The target is a GntR family transcriptional regulator from Clostridium, possibly a single domain of it.

Target sequence: MNIIINFESDVPIYIQIRNEIVKGIASGNLEDGYSLPSVRAFAEDIGINMHTVNKAYNMLKSEGYIVLDRRHGAFVSVSRISEEDEKRFNDELRVIVSSCLAKGMKKEDIVSIVQSICNEMRGENE

Starting binder sequence: NKKEKKKKKKLKKYKKLNKKENKKYDKYDEQFDEFVKKNGASDEDIEAFEAFLKKKADEYQEKVDAIMRQ

Computed backbone of the complex, before any changes:
Amino acid sequence: MNIIINFESDVPIYIQIRNEIVKGIASGNLEDGYSLPSVRAFAEDIGINMHTVNKAYNMLKSEGYIVLDRRHGAFVSVSRISEEDEKRFNDELRVIVSSCLAKGMKKEDIVSIVQSICNEMRGENE
Amino acid sequence: NKKEKKKKKKLKKYKKLNKKENKKYDKYDEQFDEFVKKNGASDEDIEAFEAFLKKKADEYQEKVDAIMRQ
């Protein structure tokens, strides 16, 4: 698993880690049951603080993407999407789409971007 | 320039914090491992330690955020 952290970004490092893992799951590169590195190993590999990795892993656990415990380590285990998840995703997407429209983007351009992202994650991996 | 000097100061503070907090993390791990060696650990003990580490990670992030706001 190769994750690149942008230390110059305004995005907190633990969010960057969370995002890269979710992208890996969505693309199929990190399959269900995939074993993530230990907090220490990951922090050492990237050159970051173990608390940052632990925070990212706990966020992933609370969001239903991994199992994390000291006996078994961290591994990918994606929970079934809930009605609460669906509502949250729809609300978040509504804000994003509103921002795009307010900036003058056309409907067809917004739909095209979403289609392109989906294709990159599920249809274009070789 | 003044912007680059300010950025260097933040990075130095961040690196100093990281070195200090990694030592604390190692100490927490060591203390829990000694507890387990002496007493064993129930699922409840493990969950409590993980909750403790989660709390410490949140506290660390607050310190990072404070440095970045300077």

Every structure and outcome described here comes from a computer prediction, and none has been measured.

Round 1 makes the mutation Asn18Leu in the binder's first helix, where Asn18 forms a backbone hydrogen bond with the target's Asn49. In summary, Asn18Leu is a predicted setback. The model can no longer place the binder reliably, so there are no new contacts to read. Leucine's side chain cannot hydrogen bond, and it probably suits this polar spot less well than an amide does. The starting design remains the baseline.

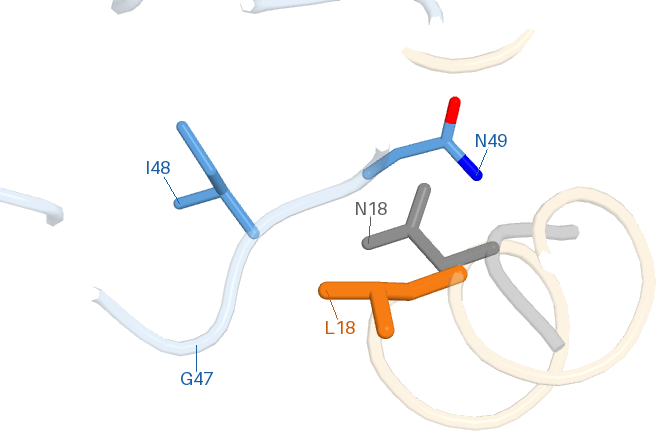
Asn18Leu beside the target's Gly47, Ile48 and Asn49, with the old side chain in gray, the new one in orange and target residues in blue. Throughout, dashed lines are the polar contacts of just the one model drawn; some don't hold up in repeat predictions, and the text doesn't count them.

Round 2 pairs Glu21Ile in the first helix with Leu53Val in the second. Glu21 grazes the target's Asn49 and His51, and Leu53 grazes its Asn54. Bearing both mutations, the binder is predicted to bind with about unchanged strength. Ile21 only brushes Asn49, Val53 has no lasting contact, and the binder shifts on the target. Its Lys15 now rests against the target's Phe7 and Gly47, and its Asn18 hydrogen bonds to the Gly47 backbone. Meanwhile, the binder's Asn18 and Asn22 lose their hydrogen bonds to Asn49, and its Asp29 loses a salt bridge to Arg70. Gains and losses seem to cancel, and neither mutation is kept.

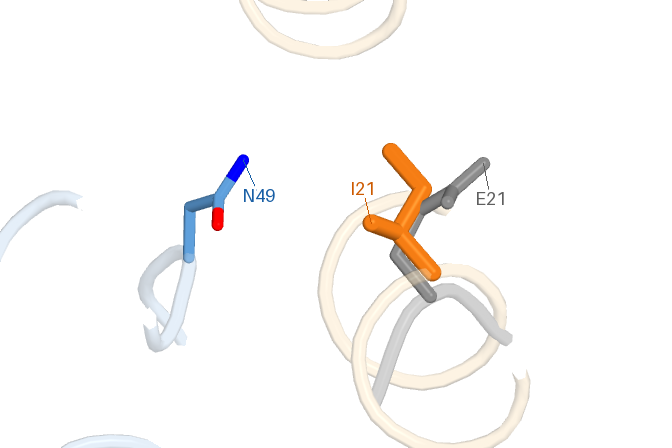
Glu21Ile near the target's Asn49, with the old binder laid onto the new pose.

Round 3 combines Tyr25Thr and Lys54Phe. Tyr25, in the first helix, lies against the target's Val39, Met50 and His51, while Lys54, in the second, leans on its Asn58. Predicted binding is far worse than that of the baseline, and no dependable pose emerges. Threonine is probably too short to cover the partly hydrophobic patch under the tyrosine ring, and phenylalanine puts a rigid, nonpolar group beside a polar amide. Either could be responsible, and both are dropped.

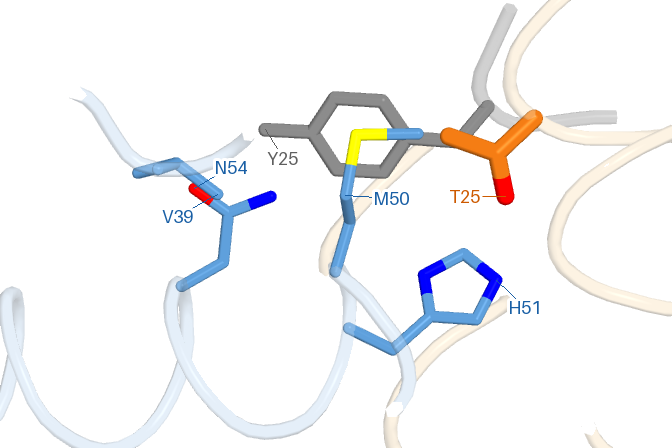
Tyr25Thr with the target's Val39, Met50, His51 and Asn54.

Round 4 changes the second helix with Lys54Leu and Ala57Lys. Lys54 touches the target's Asn58, and Ala57 nestles against its His51 and Lys55. Put simply, the pair is predicted to make the binder stick much less tightly. The model finds no convincing placement. A lysine at 57 may crowd a space that alanine fits closely, while bringing positive charge up to the target's Lys55. The loss of the binder's Lys54 could matter too, and the baseline stands.

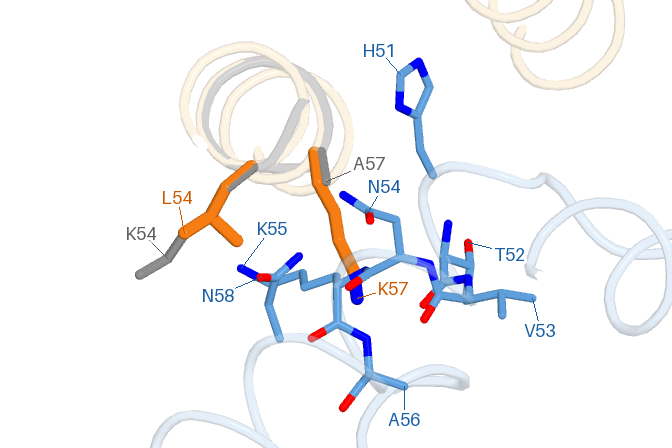
Ala57Lys and Lys54Leu near the target's His51, Asn54, Lys55 and Asn58, with the variant laid onto the earlier design's pose.

Round 5 examines Phe49Arg, in the second helix, where the phenylalanine ring rests against the target's Arg70. Predicted binding is essentially unaffected. Arg49 brings a like charge close to Arg70, and the binder's Asp29 loses its salt bridges to Arg40 and Arg70. Farther along the first helix, Asn18 gives up its backbone bond to the target's Asn49 and settles against Ile48, whose backbone now hydrogen bonds with the binder's Asn22. These new contacts may offset the electrostatic cost. The baseline keeps Phe49.

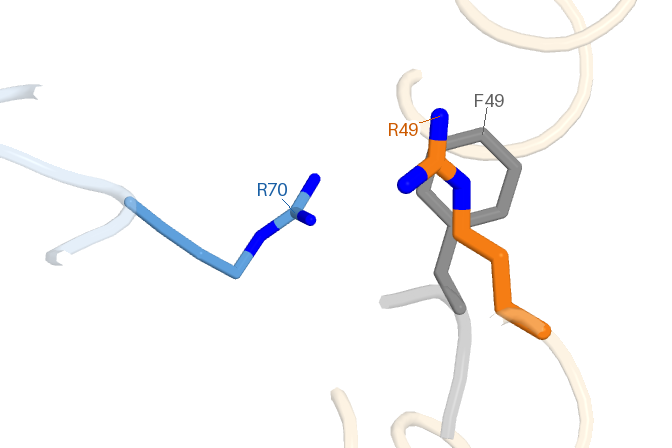
Phe49Arg next to the target's Arg70.

Round 6 introduces Lys54Arg and Tyr60Asp, both in the second helix. Lys54 contacts the target's Asn58, and Tyr60 covers its Asn49 and His51. The likely effect is that binding gets weaker. The variant's position on the target is uncertain. Arginine preserves the charge at 54, whereas aspartate replaces a broad ring with a short acid, so Tyr60Asp is the more natural suspect, although the round does not separate them. Neither is carried forward.

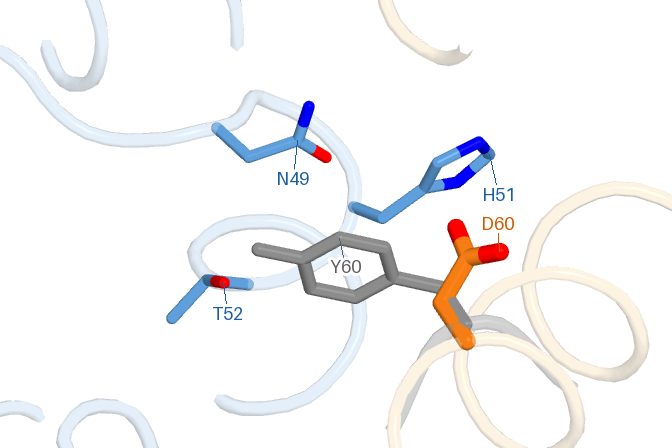
Tyr60Asp near the target's Asn49, His51 and Thr52, with the variant laid onto the earlier design's pose.

Round 7 makes Glu21Met and Asp29Arg in the first helix. Glu21 is in faint contact with the target's Asn49 and His51, and Asp29 forms salt bridges with its Arg40 and Arg70. The summary for this pair is a large predicted setback, with no trustworthy pose. Reversing the charge between the target's arginines plausibly turns attraction into repulsion, though Glu21Met may contribute as well. The baseline is unchanged.

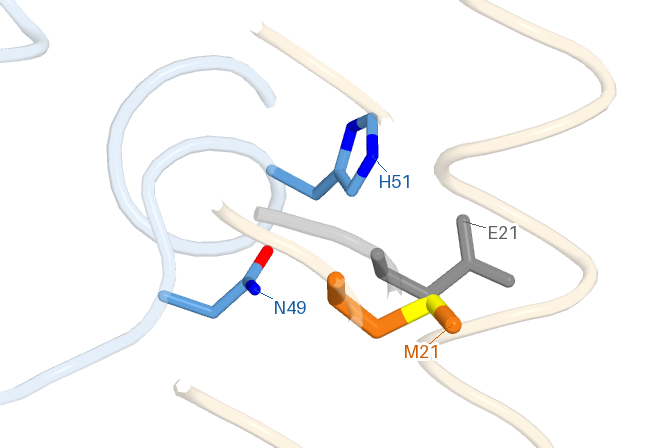
Glu21Met beside the target's Asn49 and His51.

Round 8 alters neighbouring residues with Glu21Asn and Asn22Leu. Glu21 sits at the fringe of the target's Asn49 and His51. Asn22 is more engaged, fitting against the target's Asn49 and Met50 and hydrogen bonding to Asn49 and the Met50 backbone. With these mutations, the binder is expected to bind far less strongly, and the model cannot settle on an arrangement. Leucine is close to asparagine in size but could leave those polar groups covered and without partners. That is a reasonable explanation, though Glu21Asn cannot be excluded. Both are discarded.

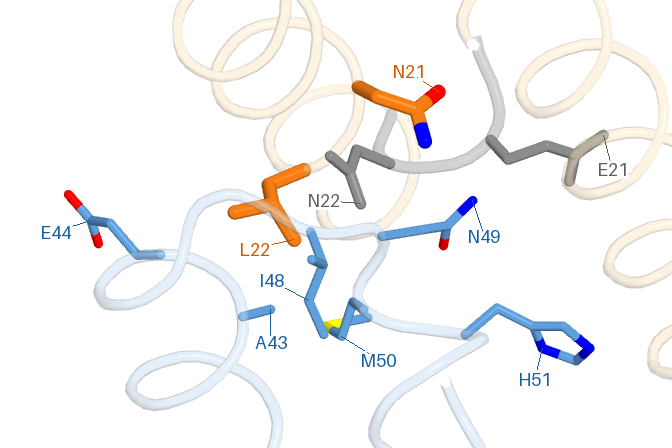
Asn22Leu and Glu21Asn with target residues including Ile48, Asn49, Met50 and His51.

Round 9 brings Leu11Met and Asn18Asp into the first helix. Leu11 makes no persistent contact with the target, and Asn18 has its backbone hydrogen bond to the target's Asn49. Predicted binding is far better than that of the baseline. Met11 also stays clear of the target. Asp18 keeps the backbone bond and adds a further hydrogen bond to Asn49, and the binder's Glu21 gains a backbone hydrogen bond with the target's His51. The contacts point to position 18, where a carboxylate makes a good acceptor, but an indirect effect of Met11 remains possible. Both mutations enter the new baseline.

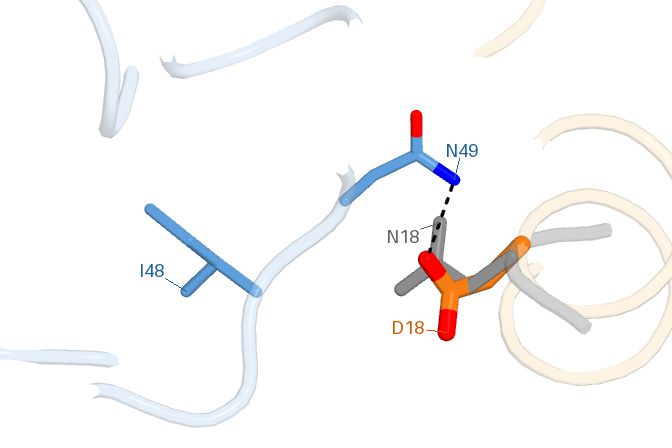
Asn18Asp beside the target's Ile48 and Asn49.

Round 10 revisits that position with Asp18Ser, replacing the aspartate that hydrogen bonds to the target's Asn49. Put simply, the mutation is predicted to make the binder stick more tightly. Ser18 retains the same kinds of bond to Asn49, while the link from the binder's Glu21 to His51 disappears, so the contacts alone do not explain the gain. Perhaps a small, neutral hydroxyl fits more easily and costs less to remove from water than a carboxylate. That would agree with the weaker result for bulky, nonpolar leucine. Ser18 joins Met11 in the baseline.

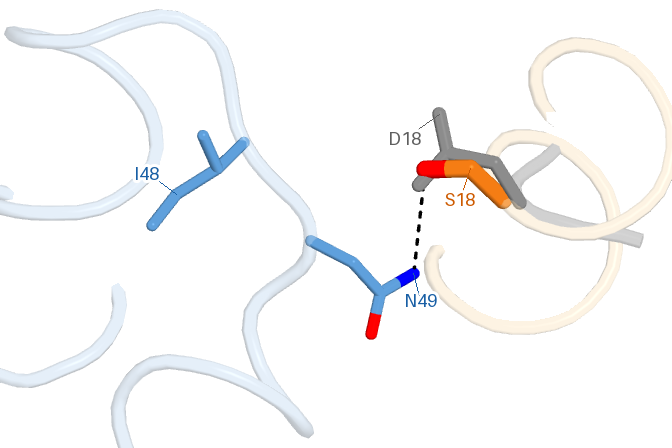
Asp18Ser beside the target's Ile48 and Asn49.

Round 11 examines Lys15Glu with Asp29Val, both in the first helix. Lys15 has no regular target partner, while Asp29 bridges the target's Arg40 and Arg70. Predicted binding is diminished. Glu15 finds no partner either, and Val29 merely skims Arg70. The binder's Glu21 regains its backbone bond to His51, evidently without making up the difference. The lost salt bridges are the likeliest cause, in keeping with round 7, although neither round changes Asp29 alone. The baseline stays as it is.

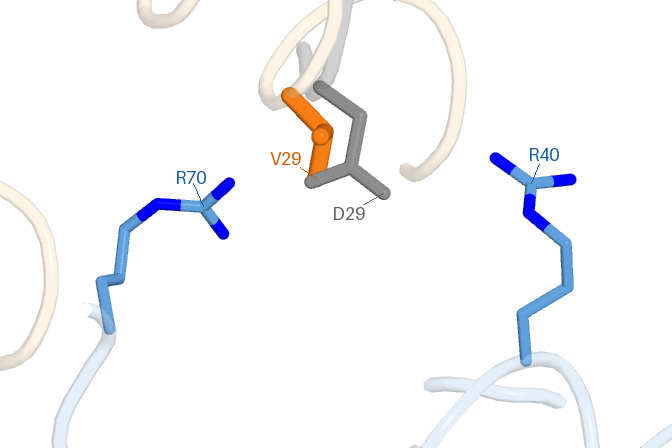
Asp29Val with the target's Arg40 and Arg70.

Round 12 combines Lys8Glu in the first helix with Ala57Ser in the second. Lys8 does not consistently reach the target, and Ala57 sits against the target's His51 and Lys55. The likely effect is that binding gets neither stronger nor weaker. The binder's new Glu8 remains unengaged. Ser57 still touches His51, no longer rests on Lys55, and hydrogen bonds to His51 and Asn54. The binder's Tyr25 also reaches Asn54, but its Lys7 loses a salt bridge to the target's Glu8. Serine appears small enough for this site, with its gains perhaps balanced by the losses. Neither mutation is adopted.

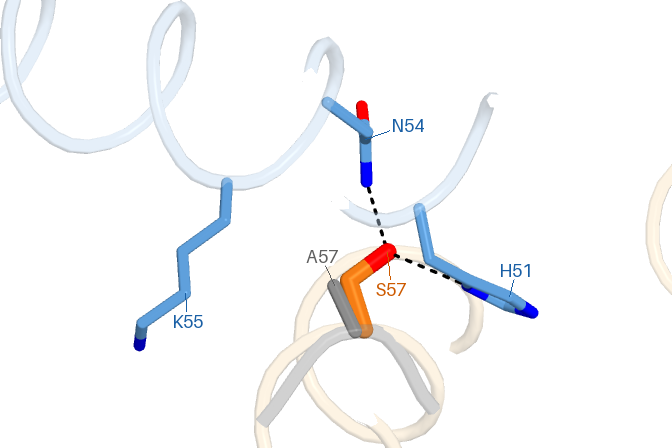
Ala57Ser with the target's His51, Asn54 and Lys55.

Round 13 makes Tyr25Trp and Ala57Glu. Tyr25 lies over the target's Val39, Met50 and His51, and Ala57 meets His51 and Lys55 from the other helix. In summary, the pair is a large predicted setback, and the binder has no well-defined placement. Both mutations add bulk around His51, so crowding is a plausible cause. Glutamate might seem a good partner for Lys55, but long side chains of either charge at 57 have now appeared in much weaker variants, each time alongside another mutation. Both changes are dropped.

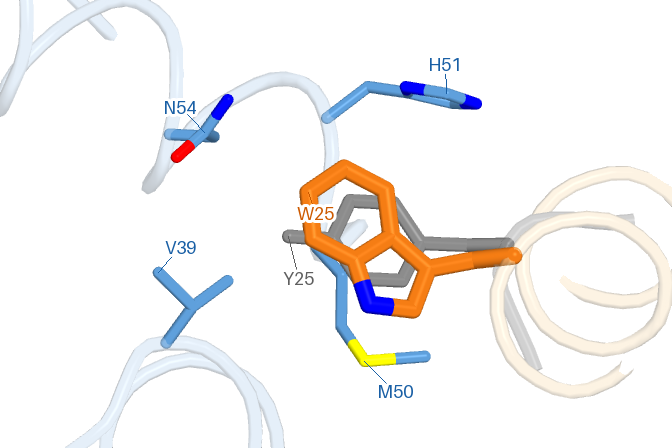
Tyr25Trp with the target's Val39, Met50, His51 and Asn54.

Round 14 pairs Lys7Ala with Glu21Ile in the first helix. Lys7 forms a salt bridge with the target's Glu8, and Glu21 lightly touches its Asn49 and His51. Bearing these mutations, the binder is predicted to bind far less strongly, and no reliable pose is found. Earlier contacts do not explain the size of the drop: round 12 loses the Lys7 bridge at no net cost, and round 2 tolerates Ile21. Round 2 has a different baseline and a shifted pose, however, so the present arrangement may depend more on Glu21, or the combination may matter. The baseline keeps both original residues.

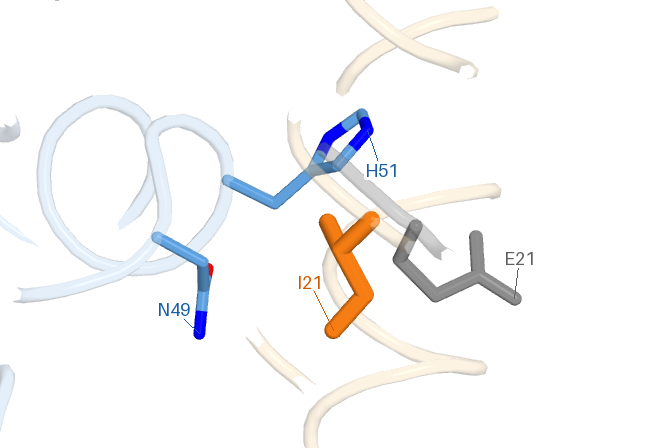
Glu21Ile beside the target's Asn49 and His51.

Round 15 makes Glu50Ile in the second helix. In the baseline, Glu50 hydrogen bonds to the backbone of the target's Arg70 and lies against its Asp69, despite their like charges. Predicted binding is worse than that of the baseline. Ile50 has only a glancing contact with Arg70, although the binder's Ile46 now leans on that residue. The hydrogen bond and close fit are apparently worth more than relief from the repulsion, and Glu50 stays.

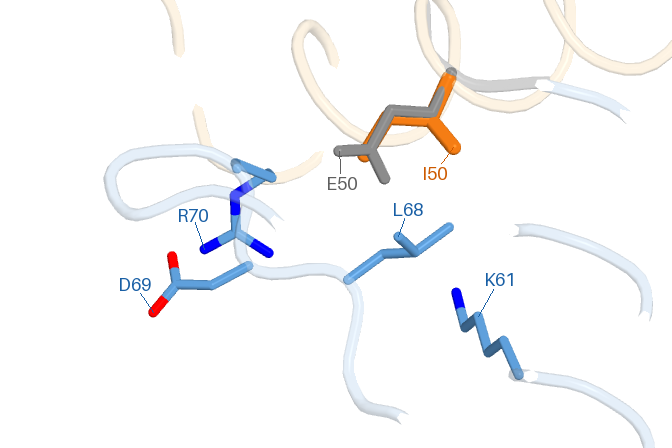
Glu50Ile with the target's Lys61, Leu68, Asp69 and Arg70.

Round 16 makes Phe49Leu, replacing the ring that rests on the target's Arg70. Put simply, the binder is expected to stick less tightly. Leu49 still touches Arg70, so the difference probably lies in the kind of contact. An aromatic ring can attract arginine's flat, positive guanidinium group through a cation–π interaction, which leucine cannot offer. Arginine is also flat at its tip, which may help explain its tolerance in round 5, on an earlier baseline. Phe49 is retained.

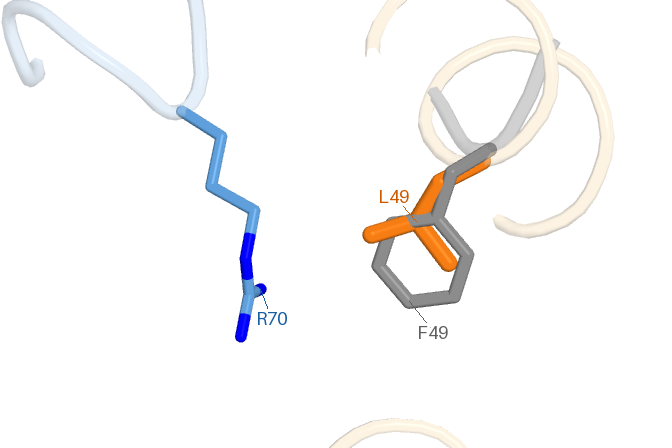
Phe49Leu next to the target's Arg70.

The best design overall is the one from round 10, which differs from the start by Leu11Met and Asn18Ser. It is predicted to bind far better than the starting binder, and its interface is modelled with confidence.

Final binder sequence: NKKEKKKKKKMKKYKKLSKKENKKYDKYDEQFDEFVKKNGASDEDIEAFEAFLKKKADEYQEKVDAIMRQ

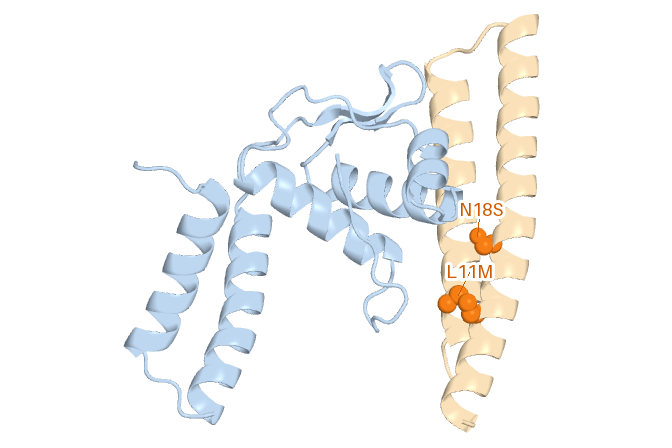
The whole final complex, with the target in pale blue, the binder in pale orange and the side chains that differ from the start as orange spheres.

The predictions favor a binder that meets the target's Asn49 and the Met50 backbone with compact hydrogen-bonding side chains. Serine does best among the residues tried at binder position 18, and asparagine appears to suit 22. Around the target's His51, they favor keeping the tyrosines at 25 and 60 and a small residue, alanine or serine, at 57, though this evidence comes from paired mutations.

The target's arginines appear to want acids and aromatic rings. The binder's Asp29 bridges Arg40 and Arg70, Phe49 rests on Arg70, and Glu50 bonds to its backbone. Other modelled contacts are never tested by mutation: the binder's Asp26 with Arg40, Phe32 and Asp33 with Arg70, Ala41, Asp43 and Ile46 with Arg71, Asp58 with Lys55, and Gln61 with Tyr14 and Lys55. Keeping the binder's Lys7, Glu21 and Lys54 is prudent, though their individual roles are unresolved.

The predictions argue against nonpolar replacements for the hydrogen-bonding residues at binder positions 18, 22 and 50, against removing or reversing the charge at 29, against leucine at 49, and against added bulk near the target's His51.